# Tuning an antibody Fv against a DUF2283 protein

The DUF2283 domain-containing protein from Desulfofundulus poses an awkward chemical problem. The strands and loops at this site mix aspartates and glutamates with hydrophobic side chains, so a binder has to cover the greasy patches without stranding charges away from water.

Target sequence: MKITYDFEGDVLYILLREARPDDSFDINPGITAEVDENGELIGIEIVAARERGISLNDLHLENLPYLPASRAI

Starting Fv: VH: EVQLVESGGGLVQPGGSLRLSCATSGFEFEDYDMSWVRQPPGKALEWLGFIRNKRSDGTTEYSASVKGRFSISRDNSQSILYLQMNTLRAEDSATYYCAREVHLSRILLYWGQGTSVTVSS VL: DIVMTQSPSSLAVSAGEKVTMSCKSSQSLSKGKYSDKRLAWYQQKPGQSPKLLIYWASIRYSGVPDRFTGSGSGTDFTLTINGVQAEDLAVYYCKQDLVLSTFGGGTKLELK

Everything below is computed rather than measured, from predicted structures evaluated at the interface. Binder residues carry HC or LC for the heavy or light chain, and unprefixed residues are the target's. Numbering is sequential along each chain, not a standard antibody scheme.

## Round 1: LC R38S

LC R38S performed about as well in silico as the starting design, which remained the current lead. LC Arg38, in CDR-L1, had formed a salt bridge with Asp26, whereas serine made no stable contact. HC Ser105 also lost its hydrogen bond to Glu45. The contacts did not explain why these losses cost so little.

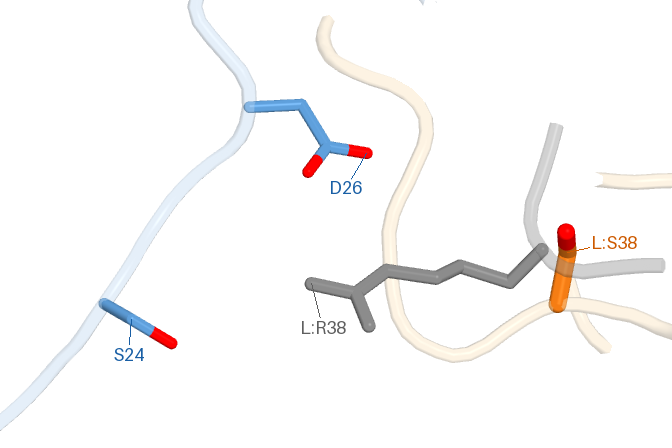
LC R38S near target Ser24 and Asp26, with the old side chain gray, the new one orange and target residues blue. Throughout, dashed lines are the polar contacts of just the one model drawn; the text goes by what most predictions agree on, which may be fewer bonds.

## Round 2: HC V102K/LC D36L

This pair was predicted to bind far more weakly and was dropped. HC Val102, in CDR-H3, had rested against Glu45, while LC Asp36, in CDR-L1, lay against Pro29 and close to the like-charged Asp26. Adding a cation and removing an anion looks sensible on an acidic surface, but the complex could not be modelled reliably, and neither substitution could be blamed individually.

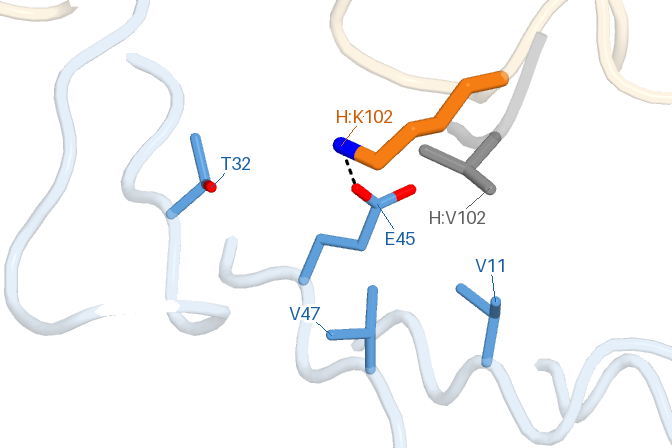
HC V102K with target Val11, Thr32, Glu45 and Val47.

## Round 3: LC D36P

LC D36P underperformed the current lead in silico. It removed the charge near Asp26, but again no trustworthy binding arrangement emerged. Proline restricts the backbone and lacks an amide hydrogen, so it may have distorted the loop.

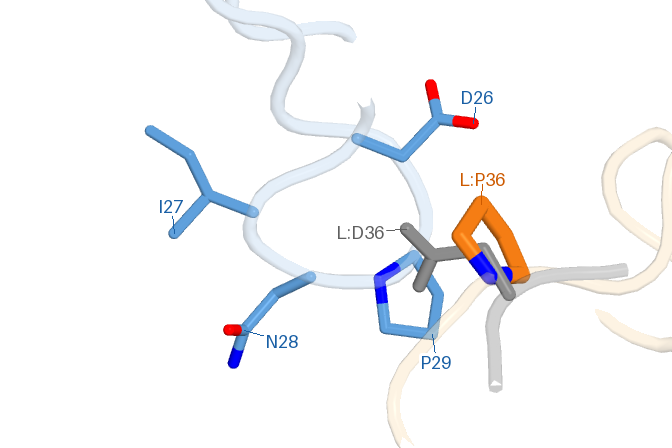
LC D36P beside target Asp26, Ile27, Asn28 and Pro29.

## Round 4: HC D31Y/S105Y

Weaker binding was predicted for HC D31Y/S105Y. HC Asp31, in CDR-H1, gave up a salt bridge with Lys2, and HC Ser105, in CDR-H3, a hydrogen bond to Glu45. Both tyrosines only grazed the target, although LC Tyr61 gained contact with Glu8. Either substitution could have caused the decline.

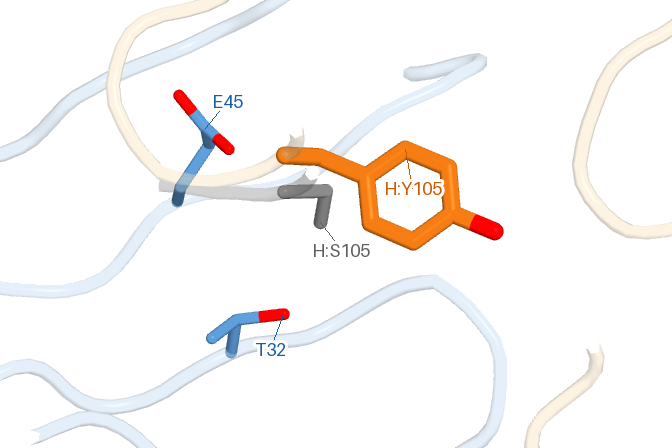
HC S105Y near target Thr32 and Glu45.

## Round 5: LC Y55T

LC Y55T was predicted to bind more tightly and became the current lead. The framework residue LC Tyr55 had leaned on Val47 and hydrogen-bonded to the Ala48 backbone. Threonine merely brushed Val47, but HC Leu109 now settled against Gly9. Removing the ring may have let CDR-H3 seat better, which would outweigh the lost local contacts.

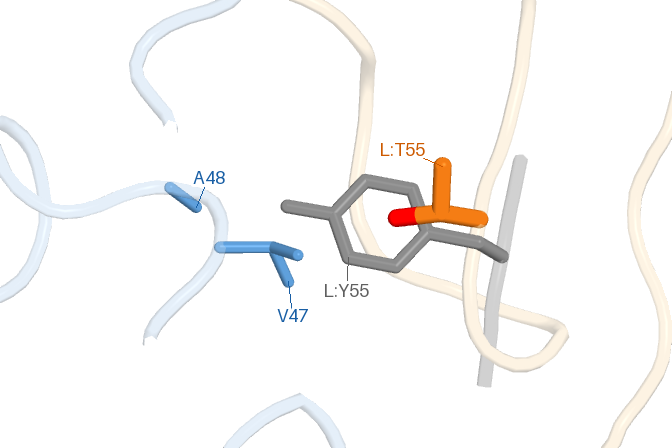
LC Y55T with target Val47 and Ala48.

## Round 6: HC S105W

The tryptophan variant underperformed in silico. It lost the hydrogen bond from HC Ser105 to Glu45 and hardly reached that residue. New contacts from HC Leu104 to Ile44 and from LC Tyr61 to the Glu8 backbone did not compensate. A small polar residue apparently suited this spot better than a large ring.

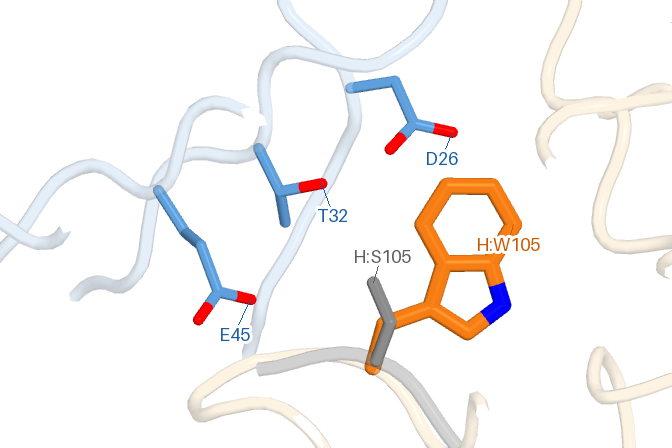
HC S105W among target Asp26, Thr32 and Glu45.

## Round 7: LC S35N

Predicted binding weakened with LC S35N. LC Ser35, in CDR-L1, had made only glancing contact with Asp26, and asparagine made no lasting contact at all. So small a change did little to explain the result.

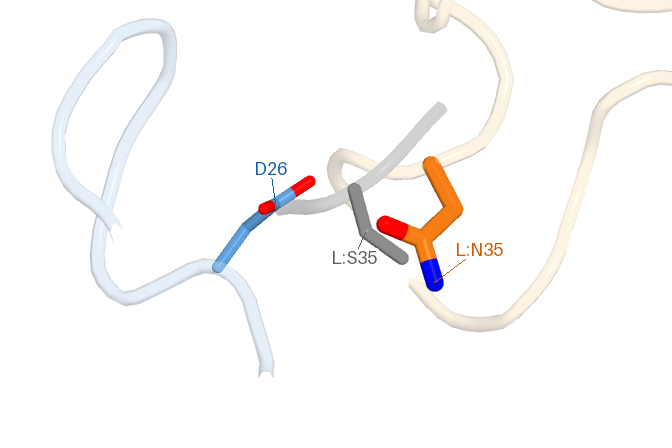
LC S35N near target Asp26.

## Round 8: LC S35L

LC S35L also underperformed the current lead in silico. Leucine pressed against Asp26, which serine had only skimmed, while LC Tyr34 lost contact with Ile27. Since both the polar and the nonpolar replacement fared worse, the loop probably preferred a small residue here.

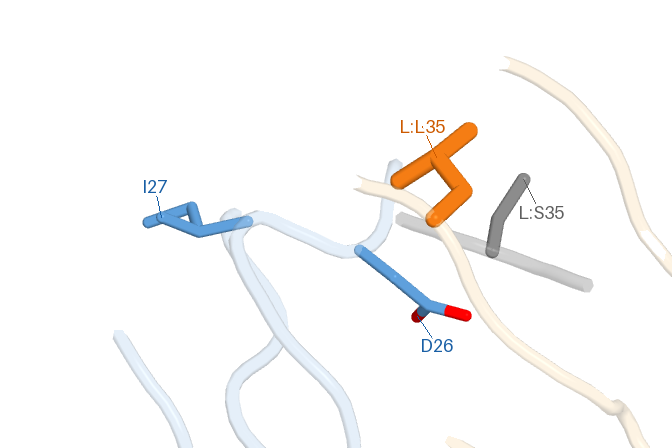
LC S35L with target Asp26 and Ile27.

## Round 9: HC H103N

HC H103N outperformed the current lead in silico and replaced it. Asparagine kept this CDR-H3 position's backbone hydrogen bond to Glu45 but gave up histidine's contact with Tyr13. HC Ile107 gained contact with Val47, and HC Tyr110 and LC Tyr61 hydrogen-bonded to the Gly9 backbone.

Meanwhile, HC Asp31 lost its salt bridge with Lys2, HC Asp57 its packing against Arg20, and HC Leu104 its contact with Tyr13. The smaller side chain plausibly let the Fv shift toward Gly9 and Val47.

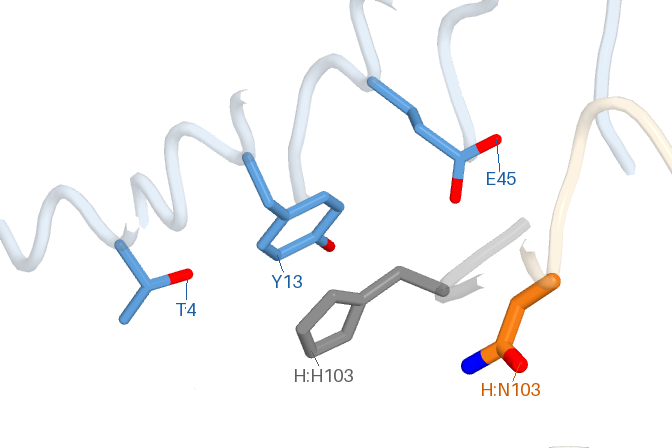
HC H103N with target Thr4, Tyr13 and Glu45.

## Round 10: HC V102K/I107L

Much weaker binding was predicted for this CDR-H3 pair. HC Val102 had nestled against Val11 and Glu45, but lysine lay against Tyr13 instead, with no salt bridge to Glu45. HC Leu107 preserved isoleucine's contact with Val47, while LC Tyr61 lost its Val47 contact and its Ala48 backbone hydrogen bond. Lysine, shared with round 2, was the likelier culprit, though it was never tested alone.

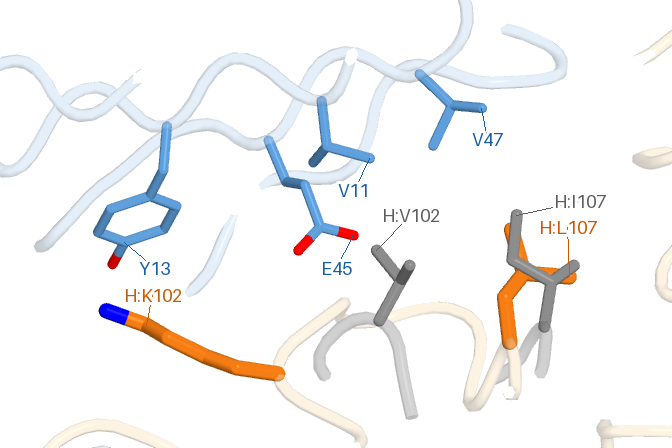
HC V102K/I107L with target Val11, Tyr13, Glu45 and Val47.

## Round 11: HC S105T

Threonine at HC position 105 underperformed in silico. Serine's backbone hydrogen bond to Glu45 gave way to marginal contact with Thr32 and Glu45. The Lys2 salt bridge and the contact between HC Leu104 and Tyr13 returned, but HC Ile107 and LC Tyr61 lost their hold around Val47. Together with the aromatic variants, this suggested little room for even an extra methyl group.

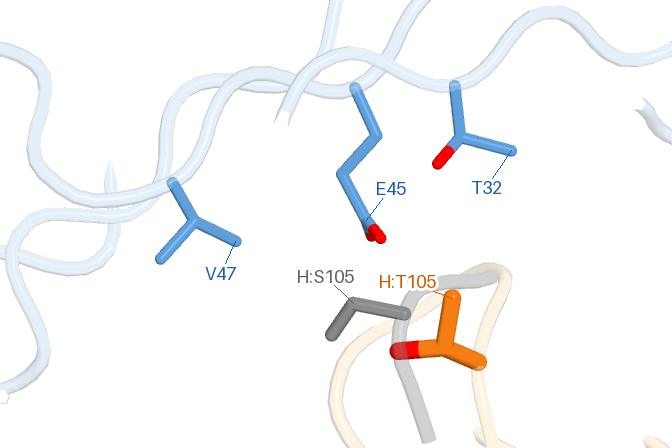
HC S105T near target Thr32, Glu45 and Val47.

## Round 12: LC R38K

LC R38K was predicted to bind far more weakly. Lysine retained arginine's salt bridge with Asp26, and HC Leu104 regained Tyr13. However, HC Ser105 lost its backbone hydrogen bond to Glu45, HC Ile107 left Val47, and LC Tyr61 lost its Ala48 bond. Serine had been tolerated here in the starting design, so a simple need for arginine did not fit, and the size of the drop remained unexplained.

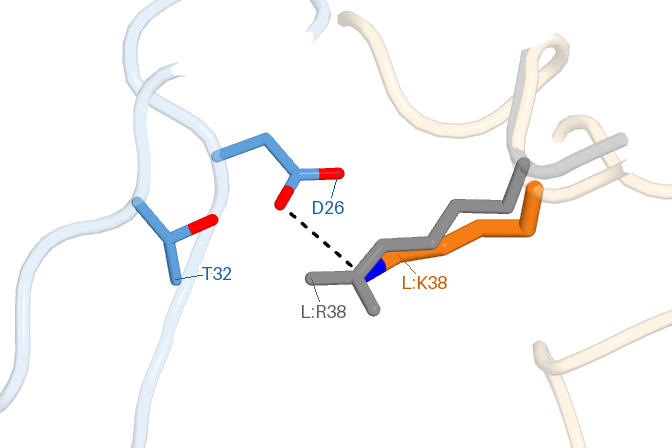
LC R38K with target Asp26 and Thr32.

## Round 13: LC S62T

LC S62T roughly matched the current lead in silico and was not kept. LC Ser62, in CDR-L2, had skimmed Asp10 and Glu51. Threonine sat against both and hydrogen-bonded to Asp10, while LC Trp56 gained a hydrogen bond to Asp26. Such polar contacts may only have repaid the cost of displacing water.

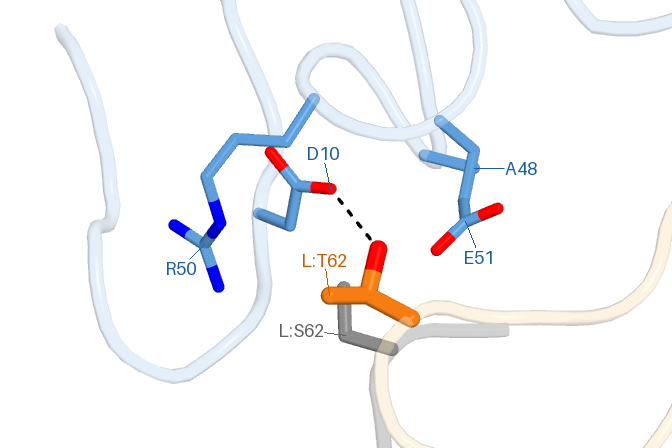
LC S62T with target Asp10, Ala48, Arg50 and Glu51.

## Round 14: HC D57G/LC G32D

Tighter binding was predicted for HC D57G/LC G32D, making it the current lead. In CDR-H2, glycine gave up the salt bridge from HC Asp57 to Arg20, and neighboring HC Ser56 gained contact with Pro21.

In CDR-L1, LC Gly32 had made no stable contact. Aspartate lay against Phe25 and hydrogen-bonded to the Asp26 backbone, despite the nearby like charge. LC Lys31 gained a salt bridge with Asp23, and LC Tyr34 reached Pro29. Better seating of CDR-L1 was a plausible explanation, but neither substitution was isolated.

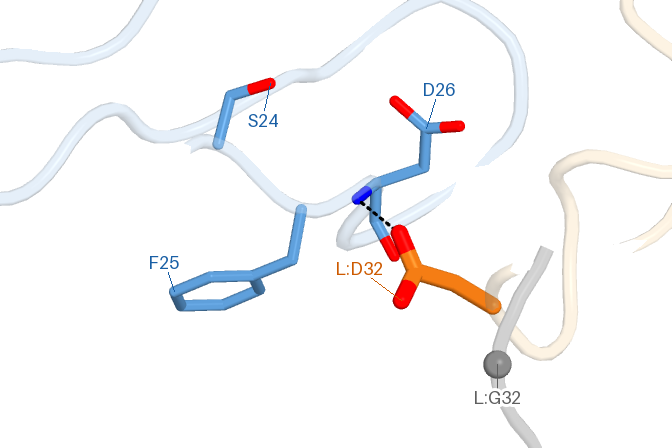
LC G32D with target Ser24, Phe25 and Asp26.

## Round 15: HC V102A

HC V102A underperformed in silico. Alanine lost valine's contact with Val11 and scarcely reached Glu45. HC Leu109 left Gly9, and the hydrogen bonds from LC Asp32 to Asp26 and LC Arg38 to Thr32 disappeared, although contacts with Lys2 and Tyr13 returned. Valine seemed to fill a space that alanine was too short for and lysine may have been too long and charged for.

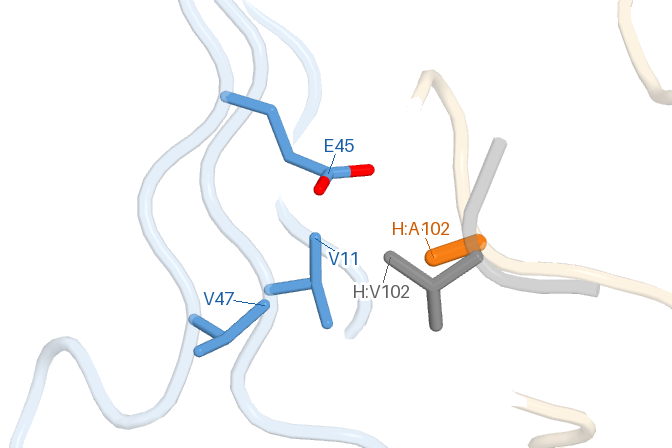
HC V102A with target Val11, Glu45 and Val47.

## Round 16: HC L104V

Predicted binding fell sharply with HC L104V. Valine kept this CDR-H3 leucine's contacts with Thr32, Glu34 and Glu45, including the backbone hydrogen bond, and added Tyr13. HC Ser105 and LC Trp56 gained contacts too. However, HC Arg55 stopped resting against Ala19, and the hydrogen bonds from LC Ser35 to Asp26 and LC Arg38 to Thr32 vanished. The shorter, beta-branched side chain may have fitted less snugly, but the contacts hardly accounted for so large a loss.

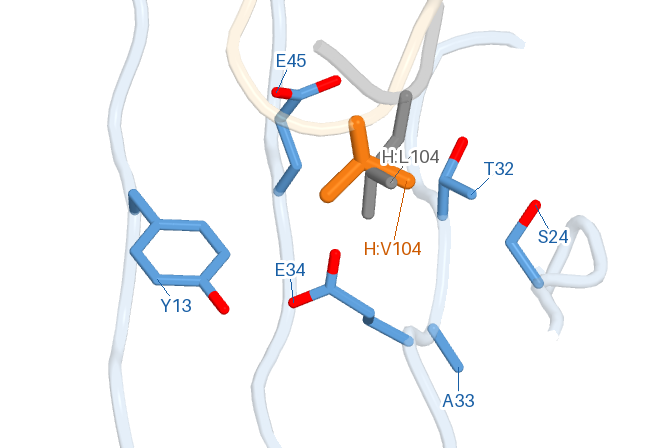
HC L104V with target Tyr13, Ser24, Thr32, Ala33, Glu34 and Glu45.

## Round 17: LC D97N

LC D97N left predicted binding essentially unchanged, so the current lead stood. Neither residue at this CDR-L3 position made a stable target contact. HC Ser105 gained a hydrogen bond to Glu45, while HC Ile107 and LC Tyr61 lost contacts around Val47, showing that this patch could loosen without a clear penalty.

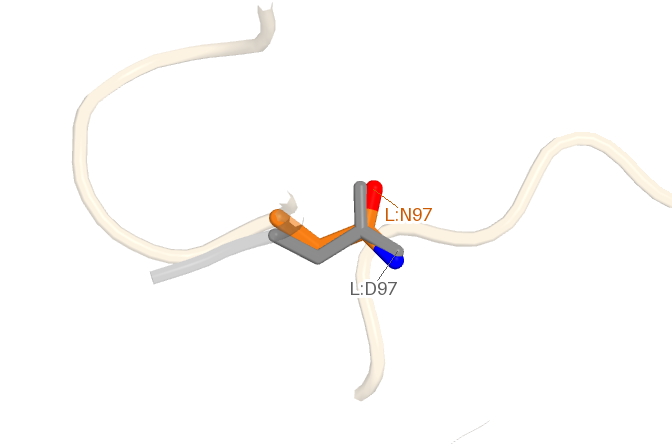
LC D97N, with no target residue close enough to draw.

## Round 18: LC Y34E

The glutamate variant performed on a par with the current lead in silico and was not adopted. LC Tyr34, in CDR-L1, had covered Ile27, Asn28 and Pro29, whereas glutamate made no persistent contact. The Asp23 salt bridge and the hydrogen bonds from LC Ser35 and LC Arg38 were lost, and LC Asp36 came near the like-charged Asp26. New contacts from LC Lys33 to the Ile27 backbone and from HC Tyr110 to Gly9 may have compensated.

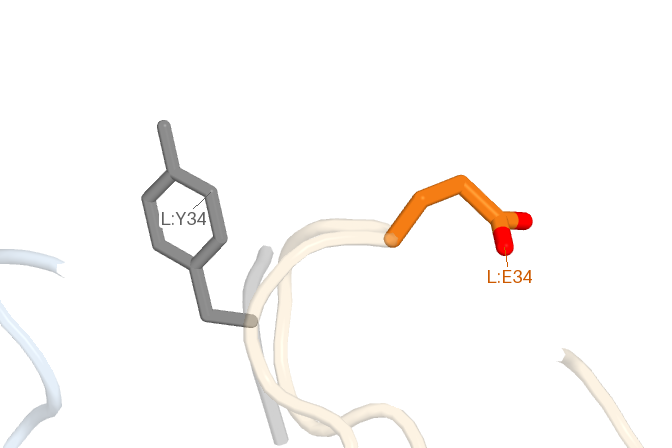
LC Y34E, with the old binder overlaid on the new pose and no target residue close enough to draw.

## The resulting design

The best design was the round 14 lead, carrying HC D57G/H103N and LC G32D/Y55T. It far outperformed the start in silico, with a confidently predicted interface.

Final Fv: VH: EVQLVESGGGLVQPGGSLRLSCATSGFEFEDYDMSWVRQPPGKALEWLGFIRNKRSGGTTEYSASVKGRFSISRDNSQSILYLQMNTLRAEDSATYYCAREVNLSRILLYWGQGTSVTVSS VL: DIVMTQSPSSLAVSAGEKVTMSCKSSQSLSKDKYSDKRLAWYQQKPGQSPKLLITWASIRYSGVPDRFTGSGSGTDFTLTINGVQAEDLAVYYCKQDLVLSTFGGGTKLELK

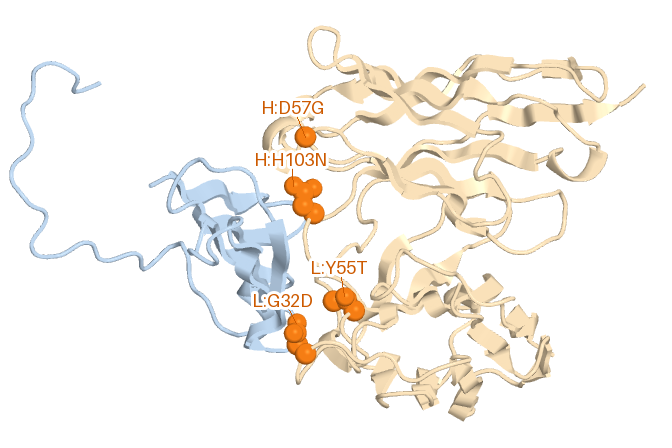
The final complex, with the target pale blue, the binder pale orange and side chains that differ from the start as orange spheres.

## What this target wants from a binder

The predictions favor a closely fitted CDR-H3, with backbone hydrogen bonds from HC residues 103 to 105 to Glu45. They prefer a compact hydrophobic valine at HC 102 beside Val11, asparagine over histidine at HC 103, leucine's reach at HC 104 and a small serine at HC 105. Threonine is favored over tyrosine at LC 55, apparently to make room.

Around this core, the model places HC Ile107 and LC Tyr61 against Val47, and HC Leu109 and HC Tyr110 by Gly9. HC Arg55 and HC Arg100 pair with Glu34 and Asp6, though neither was varied. CDR-L1 and CDR-L2 cover the stretch from Asp23 to Gly30, where a small residue is preferred at LC 35 and LC Asp32 was carried forward together with HC Gly57.

The predictions argue against extra bulk at HC 105 or LC 35, shortening HC 102 or HC 104, proline at LC 36, lysine at LC 38 and probably lysine at HC 102. Overall, they favor good fit over simply adding positive charge or more contacts.